A binder for this site on the ubiquitin-like protein ATG12 must cover exposed aromatic rings while accommodating the lysines and arginine around them. The rings offer nonpolar surface to bury, but the charged groups nearby need either water or a polar partner. The designs below test how a 91-residue helical minibinder meets these demands. All structures, and all gains, losses and ties in affinity, are computed rather than measured.

Target sequence: MADNEETAVPVESTTSVTGEKKKVDLLLKSAGDAPILKKKKWSVDPDKKVVWVIDFLRRYLKCQPSESLFIYVNQAFVPSADQSIRNLYQCFAADGKLVLYYCKTPAWG

Starting binder: SLVRQLRVVLENVDSNDITAIDNAFQSVFAANPGVTESMKRRIFPLGVDYLRSDAGTRLDVIREARRVARQTGDVDVRRFAQLVIDMARNQ

This is the structural model for those sequences.
């Protein structure tokens, strides 16, 4: 019953014994006319999508409904809104963090 | 109770984790169905400003909270702004 659980489980058989998800370190940088964040370092659940990050920023920056907010990587790559932070981190992370740019204009920042 | 629940968020959430921050605020809003979108637009950014503040930005947060308190017609938004002022002044 429940008493044998701790006997069967104490080994490090699971790398995530508690099942906690590893967070991704983000560095959010403004481009163009977007407001500069005083603290650019954040962490996020890697299963979140780019659209969620856009929505979070829109709410925090108080974007009007008519304003656009764009996120891109490496100045030119605009990821799909459905792309996960996990996949972007795997592909583009450097020094243990994922750098994302946000801007209000569709052109470069 | 909205403001009391928001205080608990400001006191307990991991201020670096935007997923945790958003989940905490959304849970408070869901528990308080009288909160309008207009109220959320004032509460959420100010709450995040406080959570991300430090000694170098504390006065900016207080200034913004005072602006919100003066401009809002909503009692709960004003009470929340005053809470932020109090918490930022006390660290």
């Amino acid at each position: 019953m429940a008493d044998n659980e701790e006997t069967a489980v104490p080994v490090e058989s699971t790398t995530s014994v508690t099942g906690e998800k590893k967070k991704v370190d983000l560095l959010l940088k403004s481009a163009g006319d977007a407001p500069i964040l005083k603290k650019k370092k954040w962490s996020v659940d890697p299963d979140k999508k780019v659209v969620w990050v856009i929505d979070f920023l829109r709410r925090y920056l108080k974007c009007q409904p008519s304003e656009s907010l764009f996120i891109y990587v490496n100045q030119a790559f605009v990821p799909s809104a459905d792309q996960s932070i996990r996949n972007l981190y795997q592909c583009f992370a450097a020094d243990g963090k994922l750098v994302l740019y946000y801007c209000k204009t569709p052109a470069w920042g | 109770s909205l403001v009391r629940q928001l205080r608990v968020v400001l006191e307990n959430v991991d201020s670096n984790d935007i997923t945790a921050i958003d989940n905490a605020f959304q849970s408070v809003f869901a528990a308080n169905p009288g909160v309008t979108e207009s109220m959320k637009r004032r509460i959420f950014p100010l709450g995040v400003d406080y959570l991300r503040s430090d000694a170098g930005t504390r006065l900016d947060v207080i200034r913004e909270a005072r602006r919100v308190a003066r401009q809002t017609g909503d009692v709960d938004v004003r009470r929340f702004a005053q809470l932020v002022i109090d918490m930022a002044r006390n660290q």

Mutations are always in the binder, and each design is made from the running best and compared with it, beginning with the starting binder.

The first design is D17->H. Binder D17 lies in the loop before helix 2, where it rests against target K23 and forms a salt bridge with it. The mutation is expected to reduce affinity sharply, and no reliable binding mode emerges. A mostly neutral imidazole probably cannot replace a carboxylate as the lysine's partner.

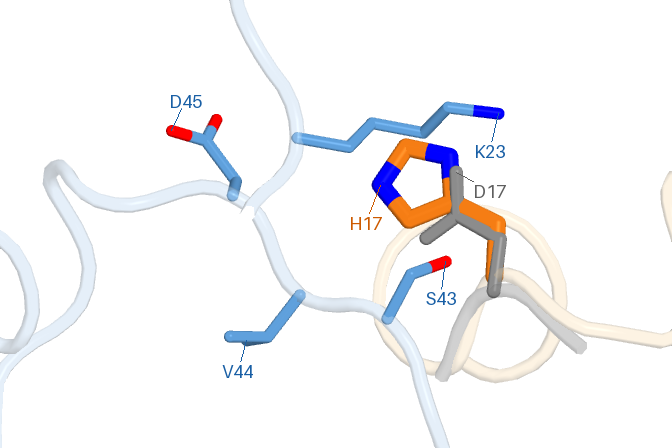
D17->H beside target K23, S43, V44 and D45, with the old side chain in gray, the new one in orange and target residues in blue. In every panel, a dashed line is a polar contact in that particular model; only those that persist from model to model count as bonds in the text.

R41->K + F44->I alters helix 3, where R41 grazes target K62 and F44 lies against target F56, R59 and Y60. A large reduction in affinity is expected, and the binder cannot be placed with confidence. Isoleucine may cover this broad patch less well than a phenyl ring, although the two mutations cannot be separated.

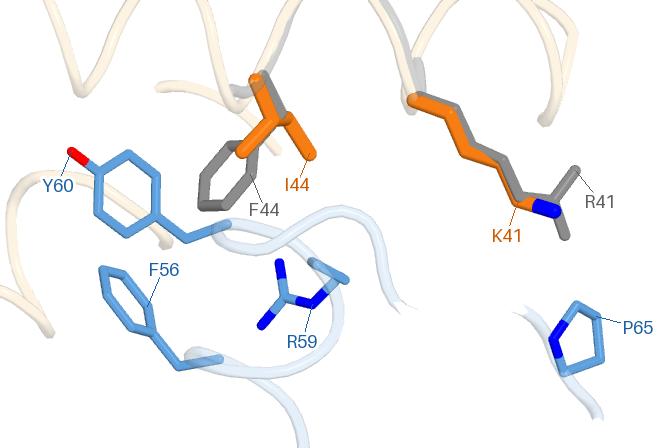
R41->K + F44->I, overlaid on the earlier pose, near target F56, R59, Y60 and P65.

In T19->W + D60->L, the helix 2 threonine contacts target D45 and hydrogen-bonds to its backbone, while the helix 4 aspartate pairs with target K38. Affinity is expected to fall steeply, with the complex left uncertain. Both mutations put a hydrophobic group where a polar interaction stood, and either could be responsible.

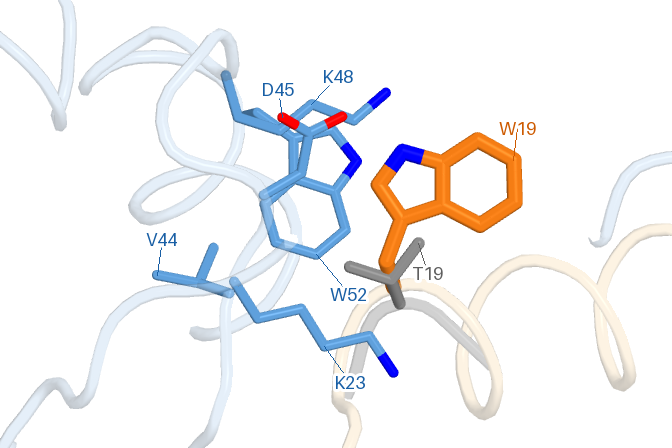
T19->W among target K23, V44, D45, K48 and W52.

D17->N + T57->I changes the partner of target K23 and a loop residue that leans on target K38. This design is expected to reduce affinity. I57 still contacts K38, but N17 only brushes target K23, S43 and V44. Binder D14 takes over the salt bridge, and binder R41 bonds to the backbone of target C63. These contacts may partly compensate for the missing charge at position 17.

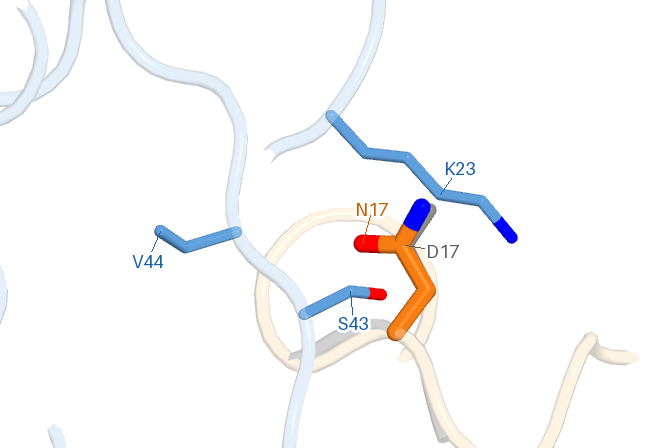
D17->N next to target K23, S43 and V44.

Q5->H + S27->R changes residues in helices 1 and 2, neither of which touches the target consistently. The pair is expected to enhance affinity and becomes the running best. Neither new side chain makes a lasting contact, so the interface does not explain the gain.

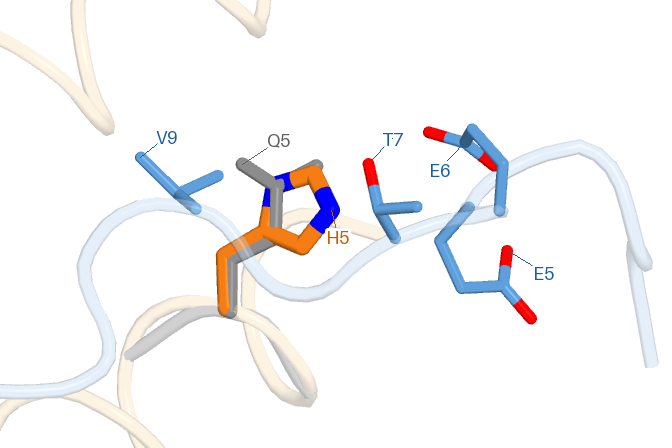
Q5->H, with the old binder overlaid on the new pose, and target E5, E6, T7 and V9.

S15->A + A81->P combines a loop residue that skims target W42 with a helix 5 residue lacking stable target contacts. Enhanced affinity is expected, and both mutations are carried forward. A15 skims W42 as the serine did, and P81 stays off the interface. The contacts again offer no explanation, and an effect on the binder's own shape is only a possibility.

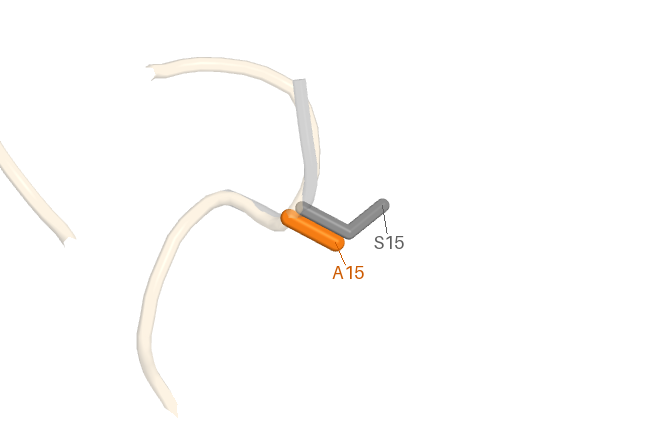
S15->A, with no target residue close enough to be drawn.

D17->E + E64->H modifies two salt bridges, that of D17 with target K23 and that of E64, in helix 4, with target K62. D17 now also lies near the like charge of target D45. The design is expected to reduce affinity greatly and yields no dependable pose. Glutamate keeps the charge but may reach too far for this loop; alternatively, losing the acid at position 64 may do the damage.

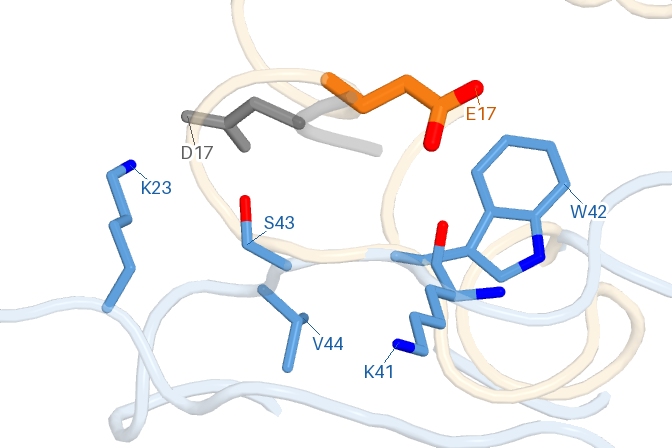
D17->E, overlaid on the earlier pose, with target K23, K41, W42, S43 and V44.

D17->P + R67->A removes the acid facing target K23 along with a helix 4 arginine close to the positively charged target K62. Expected affinity drops markedly, and the binder's placement is unresolved. Proline sacrifices the salt bridge and restricts the loop backbone, which plausibly outweighs any relief of repulsion at position 67.

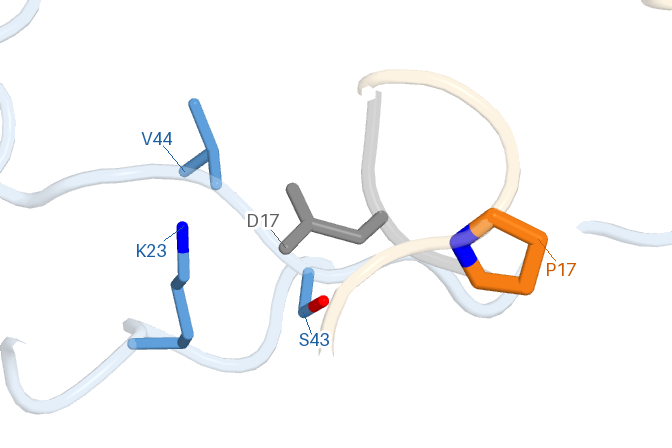
D17->P, overlaid on the earlier pose, near target K23, S43 and V44.

D49->V + R52->Y concerns helix 3. D49 hydrogen-bonds to target Y60, while R52 lies against target K39 and W42 and bonds to the backbone of target K41. The pair is expected to reduce affinity substantially. V49 has no persistent contact, Y52 keeps the packing without the hydrogen bond, and the binder shifts. Binder N16 gains a bond to K39, but V48 leaves W42, and D54 and D60 lose their salt bridges to target K39 and K38. The loss probably reflects this wider erosion of contacts.

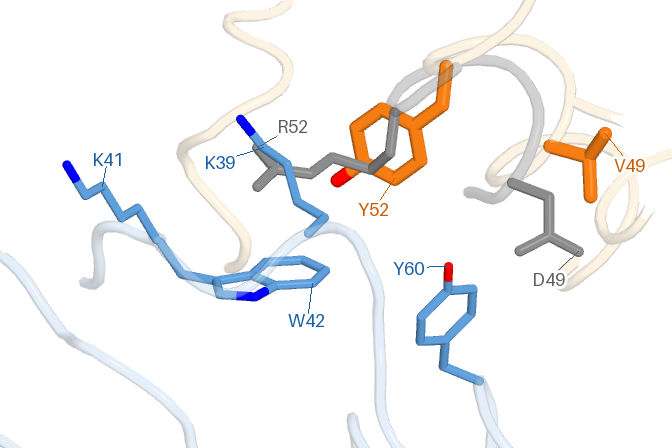
D49->V + R52->Y facing target K39, K41, W42 and Y60.

P45->I replaces a helix 3 proline nestled against target Y60 and K62. Reduced affinity is expected. Isoleucine touches the same residues, yet K62 loses its salt bridge to binder E64 and is no longer near binder R67. The branched side chain may displace the lysine, whereas the compact proline leaves it within reach of the acid.

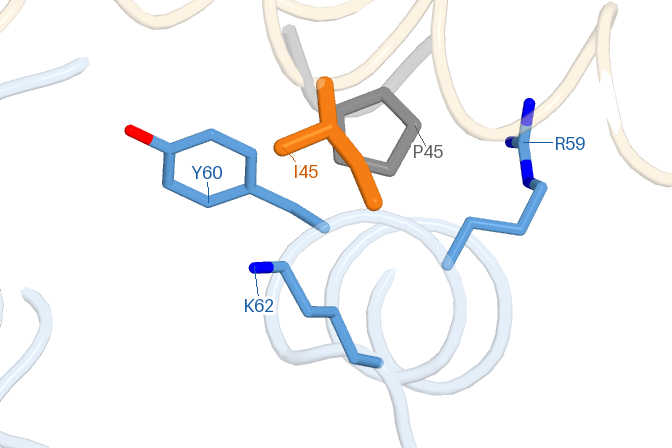
P45->I against target R59, Y60 and K62.

D22->N alters a helix 2 aspartate that contacts target W52 and F56, hydrogen-bonds to W52 and forms a salt bridge with target R59. This single mutation is expected to reduce affinity severely, and no credible complex is obtained. Because asparagine is almost the same size, the negative charge is probably what matters.

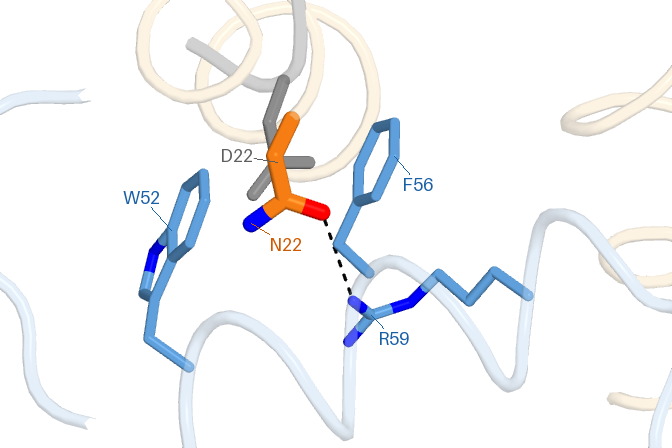
D22->N beside target W52, F56 and R59.

I18->Y + R52->W introduces two aromatic side chains. I18, in helix 2, sits among target W42, V44, W52 and F56 and shares a backbone hydrogen bond with target S43; R52 contacts target K39, K41 and W42. Affinity is expected to decline. Y18 keeps W42, F56 and the S43 bond and reaches the backbone of K39 and K41, but leaves V44 and target W52. The new tryptophan lies on target K39, F56 and Y60. The binder moves, gaining contacts through N16 and T19 while losing V48's contact with W42 and D54's salt bridge. The rings may be too bulky for the original arrangement.

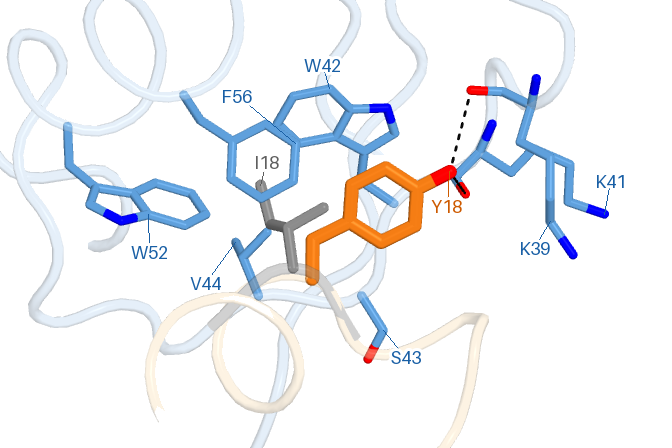
I18->Y amid target K39, K41, W42, S43, V44, W52 and F56.

R67->E reverses the binder charge lying close to target K62. Affinity is expected to stay about the same, and the mutation is not retained. E67 finds no regular partner, and the salt bridge from binder E64 to K62 disappears, perhaps cancelling the benefit of removing the repulsion.

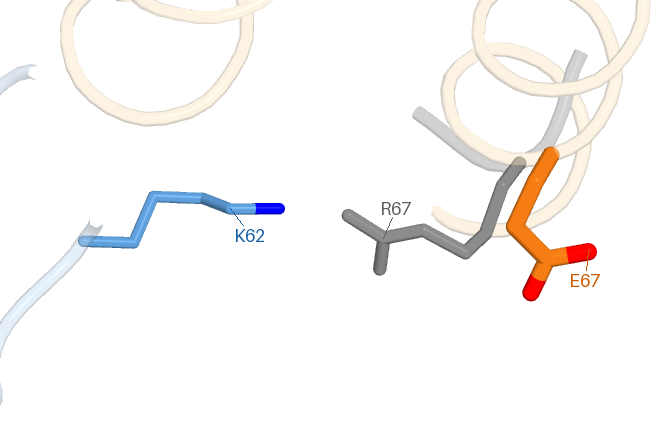
R67->E and target K62.

R52->A truncates the arginine that lies on target K39 and W42 and bonds to the backbone of target K41. It is expected to enhance affinity and becomes the running best. Alanine still touches W42. The backbone of binder A15 and residue N16 now hydrogen-bond to K39, and V48 trades W42 for target F56, while F44 leaves target Y60 and D54 loses its salt bridge. Removing a long cation from beside the lysines probably lets the surfaces settle together. The earlier tyrosine and tryptophan, each accompanied by another mutation, removed the charge but remained bulky.

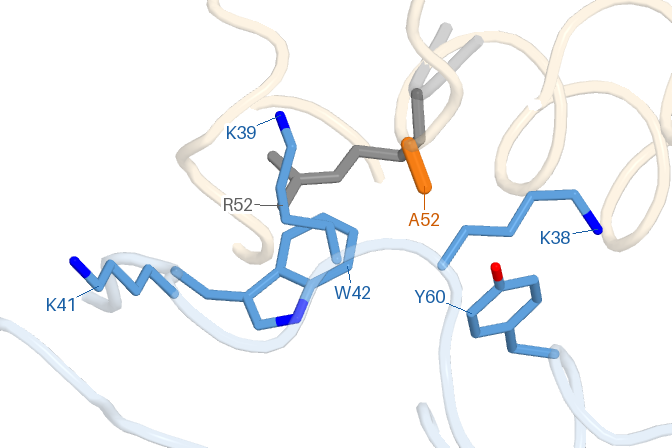
R52->A near target K38, K39, K41, W42 and Y60.

In F44->I + D49->W, the phenylalanine now rests on target F56 and R59, and the aspartate has a salt bridge to target K38 as well as its bond to target Y60. A pronounced reduction in affinity is expected. I44 retains only R59, and W49 turns toward target K62 and Y60, bonding to the latter's backbone. Binder D60 picks up K38, but D22 loses F56, P45 loses Y60 and A15 loses K39. Poorer coverage of the rings and the missing carboxylate may both contribute.

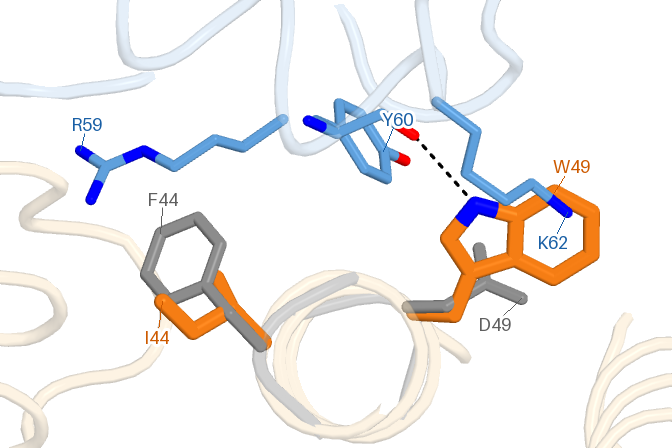
F44->I + D49->W, with the old binder overlaid on the new pose, beside target R59, Y60 and K62.

D17->I + E64->Y replaces the acids paired with target K23 and K62. The design is expected to reduce affinity drastically, and its position on the target is indeterminate. Neither new side chain can balance a lysine's charge, a likely cause, though their separate effects are unknown.

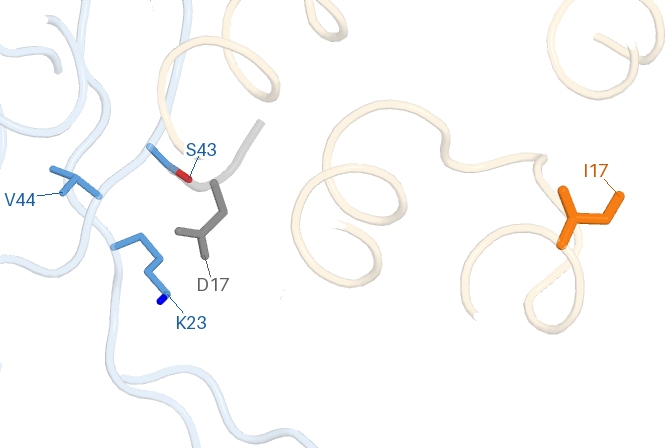
D17->I, overlaid on the earlier pose, next to target K23, S43 and V44.

D49->F + L51->F changes the helix 3 aspartate engaging target K38 and Y60 and a leucine at the edge of target K39. Expected affinity is much reduced. The new rings make only glancing contact, F49 with Y60 and F51 with K39. Binder A52 gains contact with K39, but A15 loses its bond there, and T19 and V61 leave target K48 and K38. Hydrophobic surface appears to be a poor substitute for the aspartate's polar interactions.

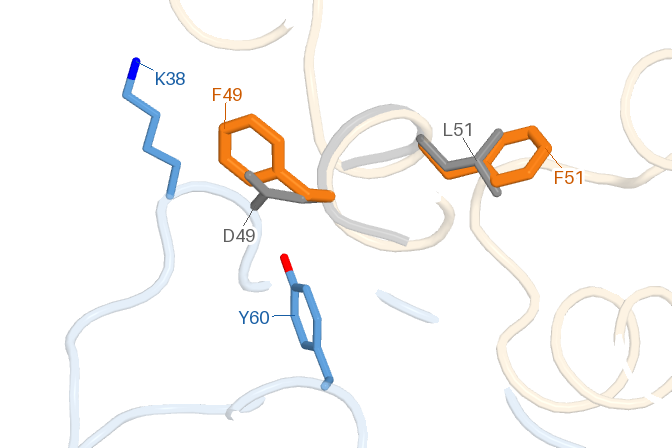
D49->F + L51->F near target K38 and Y60.

The best design overall carries Q5->H + S15->A + S27->R + R52->A + A81->P. Its interface is modelled with confidence, and its expected affinity is far above that of the starting binder.

Final binder: SLVRHLRVVLENVDANDITAIDNAFQRVFAANPGVTESMKRRIFPLGVDYLASDAGTRLDVIREARRVARQTGDVDVRRFPQLVIDMARNQ

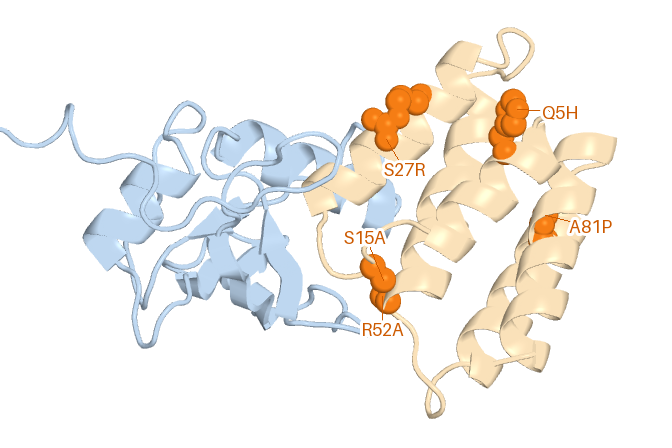
The final complex, with the target in pale blue, the binder in pale orange and side chains that differ from the start as orange spheres.

The predictions favor a closely fitted nonpolar center bordered by acids. Binder I18 covers target W42, V44, W52 and F56, while F44, P45 and V48 together cover target F56, R59, Y60 and K62. Backbone bonds from N16 and I18 to target S43, and T19's bond to target D45, help align the two surfaces. Position 45 prefers proline to isoleucine, and position 52 does best with a small, uncharged side chain.

At the border, the clearest preferences are for aspartate at position 17, facing target K23, and at position 22, facing target R59. Keeping D49 against target K38 and Y60, and E64 against target K62, is also favored, though these were changed only in paired mutations. The predictions argue against neutralizing these acids, putting isoleucine at position 44, or adding large aromatic groups at positions 18, 19, 49 and 52, with the same caution that paired mutations do not identify which change is responsible.